# Fitting a nanobody to a site that is both greasy and charged

A surface that mixes leucines and valine with lysine, histidine and arginine poses an awkward chemical problem. A binder has to cover the hydrocarbon without stranding charged groups, or exposed backbone, away from water. This site belonged to a Myxococcota protein annotated as containing a valyl-tRNA synthetase tRNA-binding arm domain, and the sequence may represent just one domain of it.

Target: MNTETIKADVEKNIEKLAGLRDEVKVKLHLASLDAKQEWDDKIAPHVVNAEAAAKEITDASRAKLQEAIQKVEAFLGKLRD

Starting nanobody: QVQLQESGGGLVQAGGSLRLSCAASGYTVRNLGIGWYRQAPGKEREFVAAIRRSGITDYADSVKGRFTISRDNAKNTVYLQMNSLKPEDTAVYYCAALRLDGGANLYWGQGTQVTVSS

Predicted structure:
């Protein structure tokens, strides 16, 4: 994958992660305090790390974004319990 | 489907009070997390206040001590009592509800305008 294609994928996933984070932010104000604690302890650090890594467009930062997205999507799935 | 209808907005002088209502239908407010968000022109929507299903409340720092959220299960309605209003409270106020059973779905009202004049 060339540099232009990696950049496009990273930028797309930054927007996706931001949208998921905004969805979580609204839901966490309305959800249980246990769910909020789980987010703060187990999920939010991965989002912070992925967004920081994405300042450099690399295969590594691309992978961190994909991992963070997966974790946030799994967390949102637990809220549907 | 949960449906939400806000009311109680309007024009008020600084220092005044308003009470917003969020009437729910299609589900009982007893089992919903319900909150208020607001959006001023050109700004992102921001959190104001919430009452969780447990009854525990939460407030944005900018409204603590001035705004009170409450739930009336008999009327299936959540209220936001807004006291000591300031011009910076001017916004469209939206009610939002989270139903955790059946998919953790988030529902929004259409909004009610609050305008605080100096």
């Amino acid at each position: 994958m060339n540099t232009e294609t990696i950049k496009a994928d990273v930028e797309k996933n930054i927007e996706k992660l931001a949208g998921l984070r905004d969805e979580v932010k609204v839901k966490l104000h309305l959800a249980s305090l246990d769910a909020k604690q789980e987010w703060d302890d187990k999920i939010a650090p991965h989002v912070v790390n992925a967004e920081a890594a994405a300042k450099e467009i690399t295969d590594a930062s691309r992978a961190k974004l994909q991992e963070a997205i997966q974790k946030v999507e799994a967390f949102l799935g637990k809220l549907r319990d | 489907q949960v449906q939400l209808q806000e009311s109680g907005g309007g024009l008020v002088q600084a220092g005044g009070s308003l009470r917003l209502s969020c009437a729910a239908s299609g589900y009982t407010v007893r089992n919903l997390g319900i909150g208020w968000y607001r959006q001023a022109p050109g700004k992102e929507r921001e959190f104001v206040a919430a009452i969780r299903r447990s009854g525990i409340t939460d407030y944005a720092d900018s409204v603590k001590g001035r705004f009170t959220i409450s739930r009336d299960n008999a009327k299936n309605t959540v209220y936001l009592q807004m006291n000591s209003l300031k011009p910076e409270d001017t916004a469209v106020y939206y009610c939002a509800a989270l139903r955790l059973d059946g998919g953790a779905n988030l529902y929004w009202g259409q909004g009610t305008q609050v305008t605080v004049s100096s």

Every structure and binding outcome here was computed, and none was measured. Residues are numbered sequentially along each chain, without an antibody numbering scheme. All swaps were in the nanobody, and each variant was built on the running best and compared with it.

In the starting model, the nanobody's framework residues Y37 and W108 rested on target V26, with Y37 also hydrogen-bonding to its backbone, while framework F47 lay against target H29. The binding loops CDR2 and CDR3 supplied the other main contacts.

## CDR1, CDR2 and the stretch around target L30

The first variant was G35I, at a CDR1 glycine that only grazed target L30. Computed binding went down. The complex had no reliable pose, leaving no new contacts to inspect. Isoleucine suits leucine chemically, but a branched side chain may have needed room that glycine had left open.

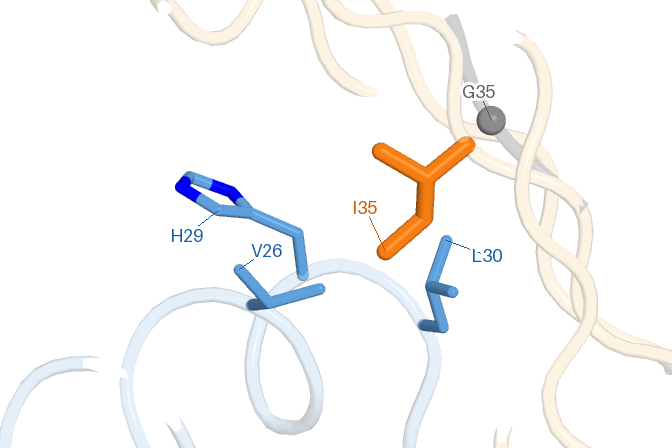
G35I overlaid on the earlier pose near target V26, H29 and L30, with the old side chain gray, the new one orange and target residues blue. Only one of the repeated predictions is pictured each time, with dashes for its possible hydrogen bonds; the description keeps to bonds found in a majority of the models.

G33D changed another CDR1 glycine that brushed target L30. The modelled interface deteriorated, again without a dependable arrangement. Aspartate added both bulk and charge near a hydrophobic side chain, and either could have been costly.

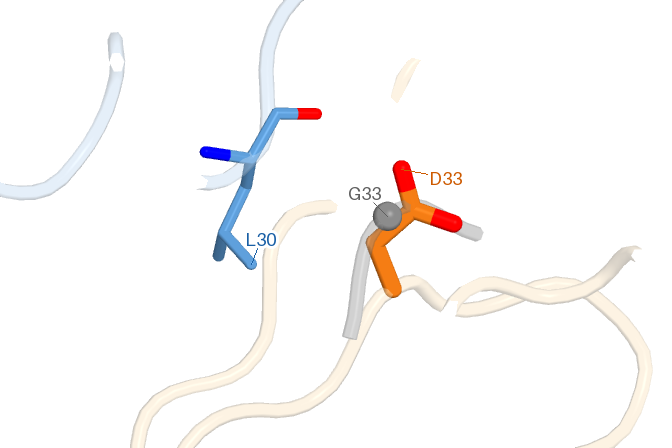
G33D beside target L30.

In CDR2, R52S replaced an arginine that hydrogen-bonded to the backbone of target L28, H29 and A31 and lay against H29 and L33. Computed binding stayed about level, so the starting design remained the running best.

The pose shifted, with serine keeping only the L33 contact. Nanobody R53 gained a salt bridge to target D34, S54 met target Q37, and D58 hydrogen-bonded to target H29. Meanwhile, Y37 lost its bond to target V26, L98 left target K27, and A104 left target L79. The gains apparently offset the losses.

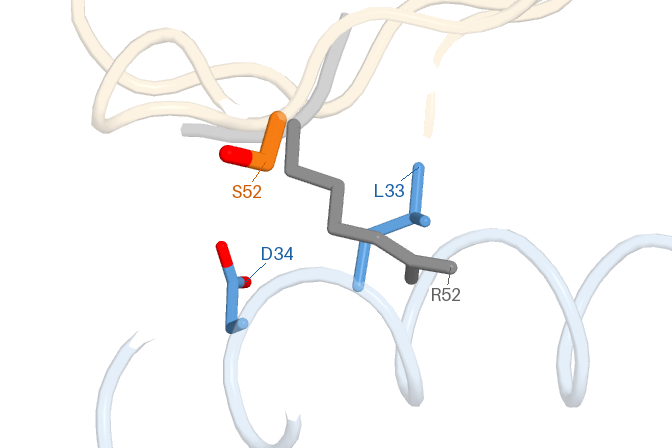
R52S near target L33 and D34, with the old binder overlaid on the new pose.

G33A returned to the glycine bordering target L30, adding just a methyl group. Computed binding fell, and the placement became uncertain. Since neutral alanine and charged aspartate both fared worse, the position probably needed glycine's small size or backbone freedom.

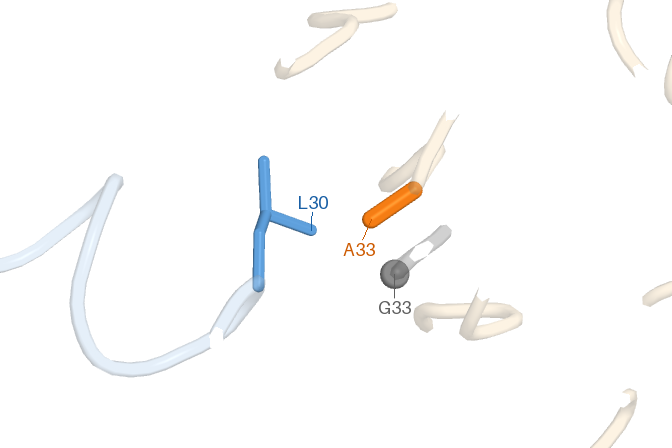
G33A beside target L30.

## The CDR3 leucines and their neighbours

L98F and L106E came together. Nanobody L98 had nestled against target K27, L30 and A31, and L106 against target V26 and K27. The modelled interface deteriorated, and no trustworthy pose emerged. Glutamate could in principle pair with lysine, but it covers valine poorly, and phenylalanine may have been too broad for the leucine's space.

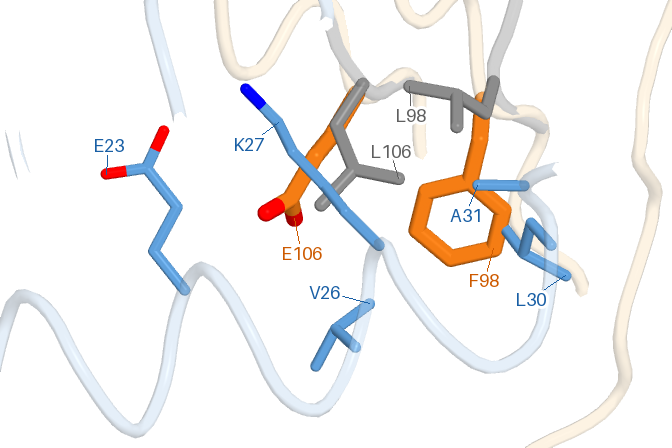
L98F and L106E overlaid on the earlier pose near target E23, V26, K27, L30 and A31.

The next variant changed the same leucines with L98K and L106H, and added A96V at an alanine in light contact with target L30. Down went computed binding, with the docking unresolved. Lysine near target K27 may have brought repulsion, although lost hydrophobic cover or crowding by valine could also explain the result.

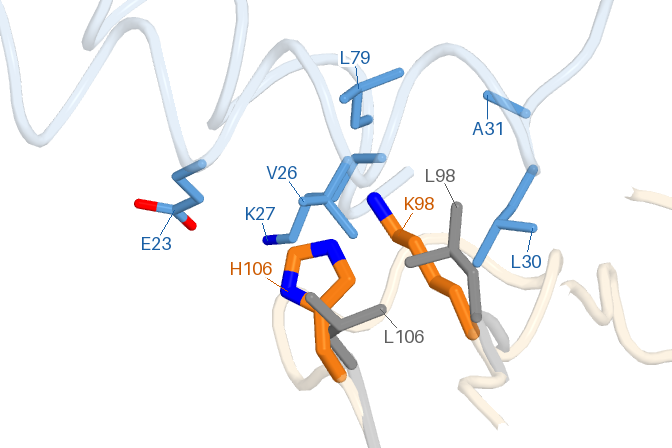
L98K and L106H overlaid on the earlier pose near target V26, K27, L30 and A31.

L98Y and L106F put aromatic rings in place of both leucines along target V26 to A31. The modelled interface deteriorated and gave no convincing pose. Both replacements offered ample nonpolar surface, which suggests that shape mattered too, though neither was tested alone.

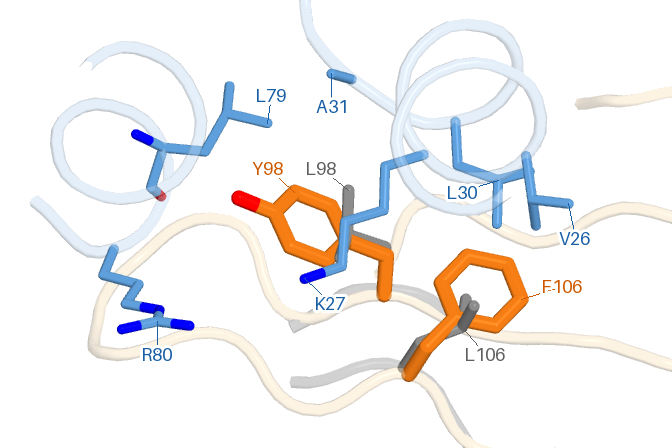
L98Y and L106F overlaid on the earlier pose near target V26, K27, L30 and A31.

A50V, R52K and L98E spanned CDR2 and CDR3. A50 had skimmed target H29 and L30, R52 had bonded to the nearby target backbone, and L98 had covered target K27, L30 and A31. Computed binding dropped, with no settled geometry. Lysine keeps arginine's charge but lacks its flat array of hydrogen-bond donors. Added bulk at 50 or charge at 98 could equally have been responsible.

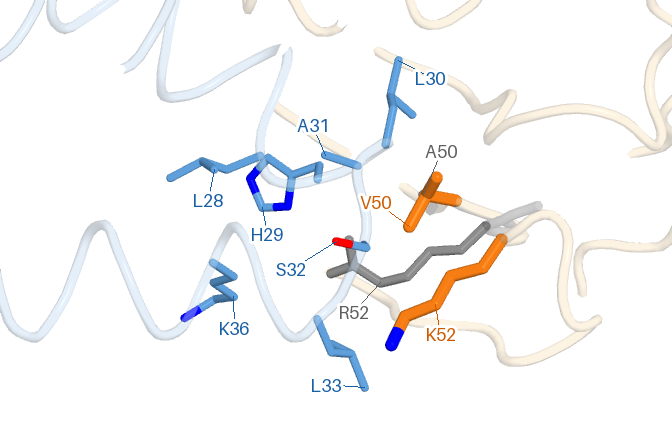
R52K and A50V overlaid on the earlier pose near target L28, H29, L30, A31 and L33.

A97P altered a CDR3 alanine that made only glancing contact with target L30. The modelled interface deteriorated, and its pose was unreliable. Proline removes a backbone hydrogen-bond donor and restricts the chain, so it may have distorted the base of the loop next to L98.

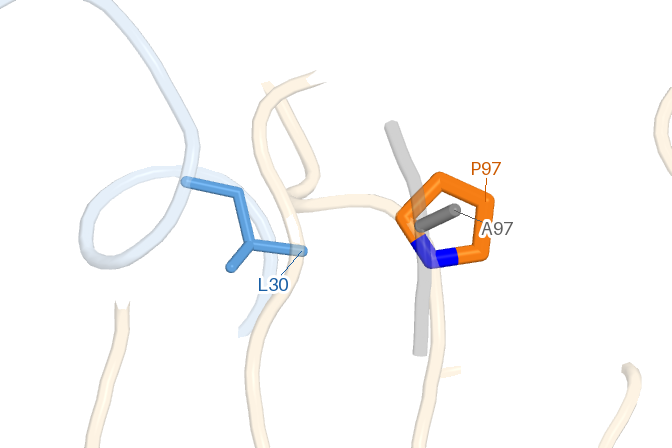
A97P overlaid on the earlier pose beside target L30.

## CDR2 and the middle of CDR3

One variant combined A50G, G103L and N105T. A50 had lightly touched target H29 and L30, G103 had brushed target R80, and N105 had no lasting target contact. Computed binding went up, and all three swaps entered the running best.

G50 now grazed only target L30, L103 grazed target K27, and T105 stayed free. Nanobody R53 and L100 reached the target's terminal D81, with R53 forming a salt bridge, while R52 stopped resting on target H29 and A104 left target R80. Extra room at 50 or a reshaped CDR3 may have helped, but no swap could be credited alone.

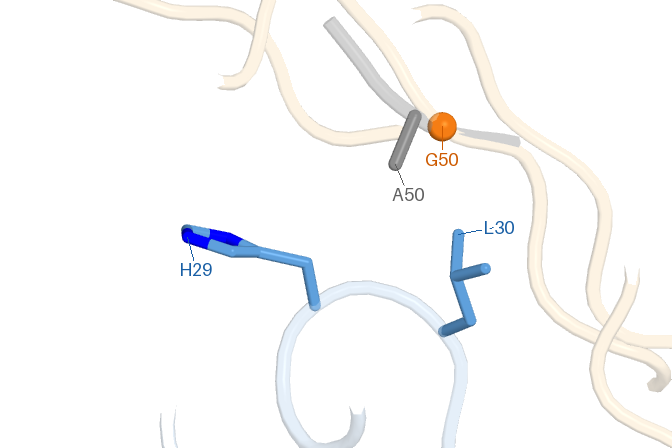
A50G near target H29 and L30.

R52A, L100Y and L103I followed. At this point R52 bonded to the backbone of target L28 and A31 and lay against A31 and L33, L100 touched target D81, and L103 skimmed target K27. The modelled interface deteriorated sharply, leaving no credible pose. Losing arginine's bonds may have hurt, but serine had been tolerated there in the starting design, so the CDR3 swaps were also suspects.

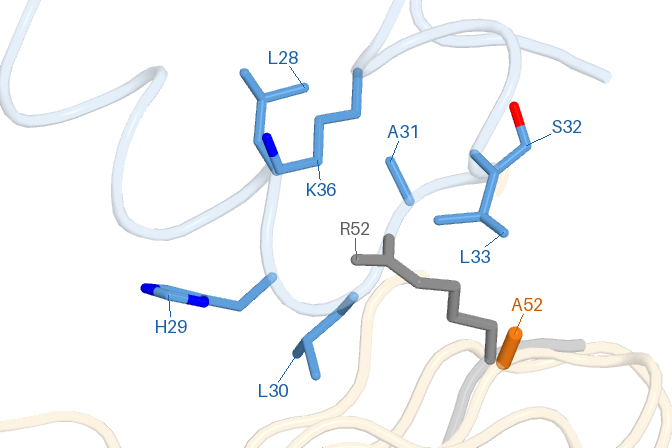
R52A overlaid on the earlier pose near target L28, H29, A31 and L33.

D58E lengthened an acidic side chain that just reached target H29, while G102S replaced a glycine lightly touching target G77 and R80. The modelled interface improved, making this pair part of the running best.

E58 lay against target H29 and hydrogen-bonded to it, plausibly thanks to its extra carbon, and S102 hydrogen-bonded to target R80. Nanobody L103 gained a backbone bond to target K27 and contact with F75, and Y37 met target L30. R53 kept its salt bridge but packed less against target D81, and A104 left target L79. Either new polar side chain could have contributed.

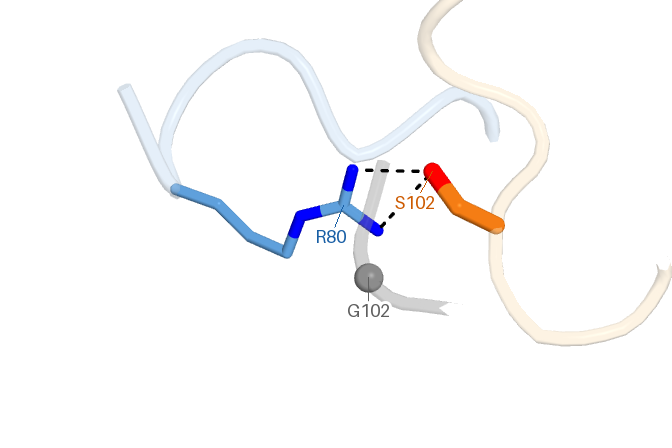
G102S beside target R80, with the old binder overlaid on the new pose.

E58L, S102A and A104V introduced nonpolar replacements. E58 and S102 had bonded to target H29 and R80, while A104 used its backbone to bond with target K27 and the backbone of L76. Computed binding plunged, and the partners had no dependable placement. Leucine and alanine could not make the side-chain hydrogen bonds, and valine may have crowded the close backbone approach.

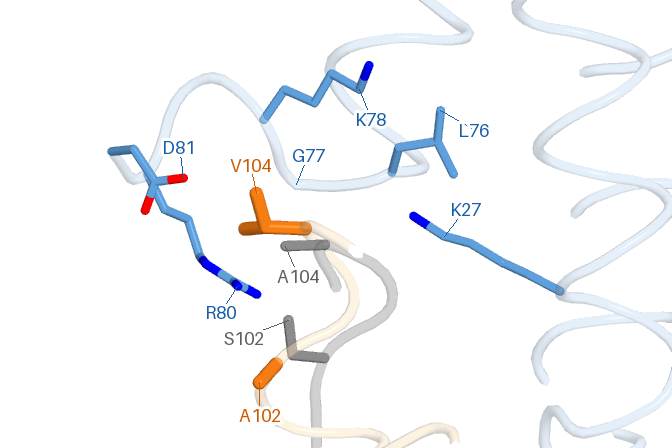
A104V and S102A overlaid on the earlier pose near target K27, L76 and R80.

## Around the rim of the interface

I34V, I56T and L100S each shortened a side chain. I34 had grazed target L30, I56 had rested on target L33, and L100 no longer held a steady target contact. Computed binding rose, and the running best took on all three.

V34 still brushed target L30, T56 only skimmed target L33, and S100 remained free, while Y37 lost its contact with target L30. These contacts did not explain the gain. Removing exposed hydrocarbon was one possible benefit.

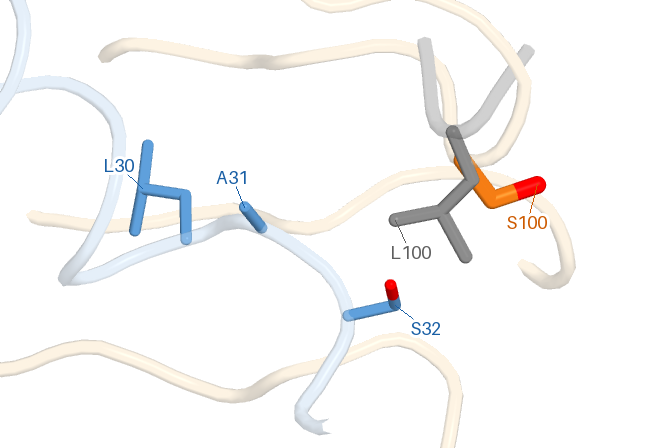
L100S with target L30, A31 and S32.

S54R changed a CDR2 serine with no persistent target partner. The modelled interface improved, and the swap was kept. Arginine had no steady partner either, so any benefit was presumably indirect, perhaps through loop shape or long-range electrostatics.

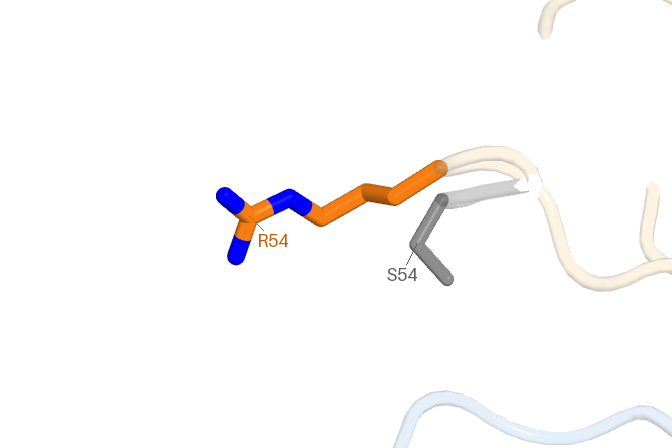
S54R, with no target residue close enough to be drawn.

L98P and D101F changed the leucine covering target K27, L30 and A31 and an aspartate whose backbone bonded to that of target R80. Computed binding went down steeply, with no reliable pose. Proline could have both removed packing and bent CDR3, while phenylalanine might have disturbed the loop's approach to the target's tail.

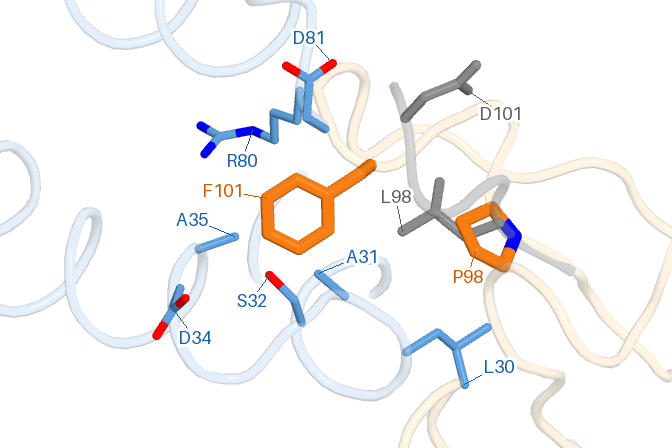
L98P and D101F overlaid on the earlier pose near target L30, A31 and R80.

## What this target wants

The overall best design was the S54R variant, which also carried I34V, A50G, I56T, D58E, L100S, G102S, G103L and N105T. Its computed binding was far above the start, and its interface was predicted with confidence.

Final nanobody: QVQLQESGGGLVQAGGSLRLSCAASGYTVRNLGVGWYRQAPGKEREFVAGIRRRGTTEYADSVKGRFTISRDNAKNTVYLQMNSLKPEDTAVYYCAALRSDSLATLYWGQGTQVTVSS

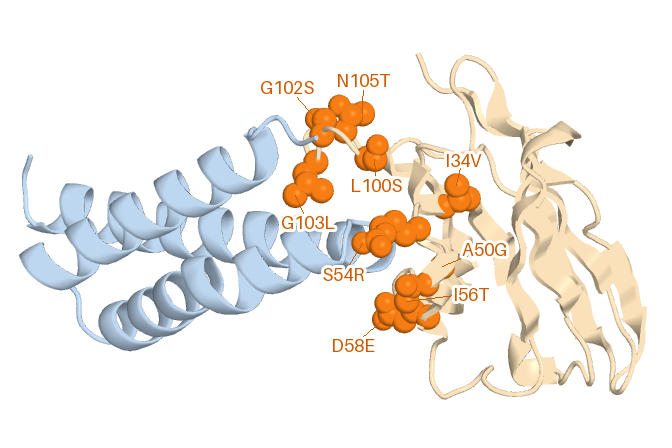
The final complex, with the target pale blue, the binder pale orange and side chains that differ from the start shown as orange spheres.

The predictions favored hydrophobic cover along the target helix: aromatic Y37 and W108 on target V26, F47 on target H29, and leucines at 98 and 106 against target K27, with L98 extending to L30 and A31. Every variant that replaced L98 fared worse, though always alongside other swaps.

Around that core, the models favored well-placed hydrogen bonds. Nanobody E58 reached target H29, and R52 engaged the backbone of target L28, H29 and A31, although serine there supported a shifted pose in the starting design. CDR3 contributed through its backbone, with D101 bonding to target R80, L103 to target K27, and A104 to target K27 and L76. The L103 side chain covered target F75 and L76. Serine at 102 belonged to the favored combination, although its bond to target R80 was not among the final model's main contacts.

The predictions also favored leaving room near target L30, with glycine at nanobody positions 33 and 35, and they accommodated polar side chains at the rim. They argued against proline at the base of CDR3, against aromatic or charged replacements for the leucines at 98 and 106, and against making 58 and 102 nonpolar while enlarging 104.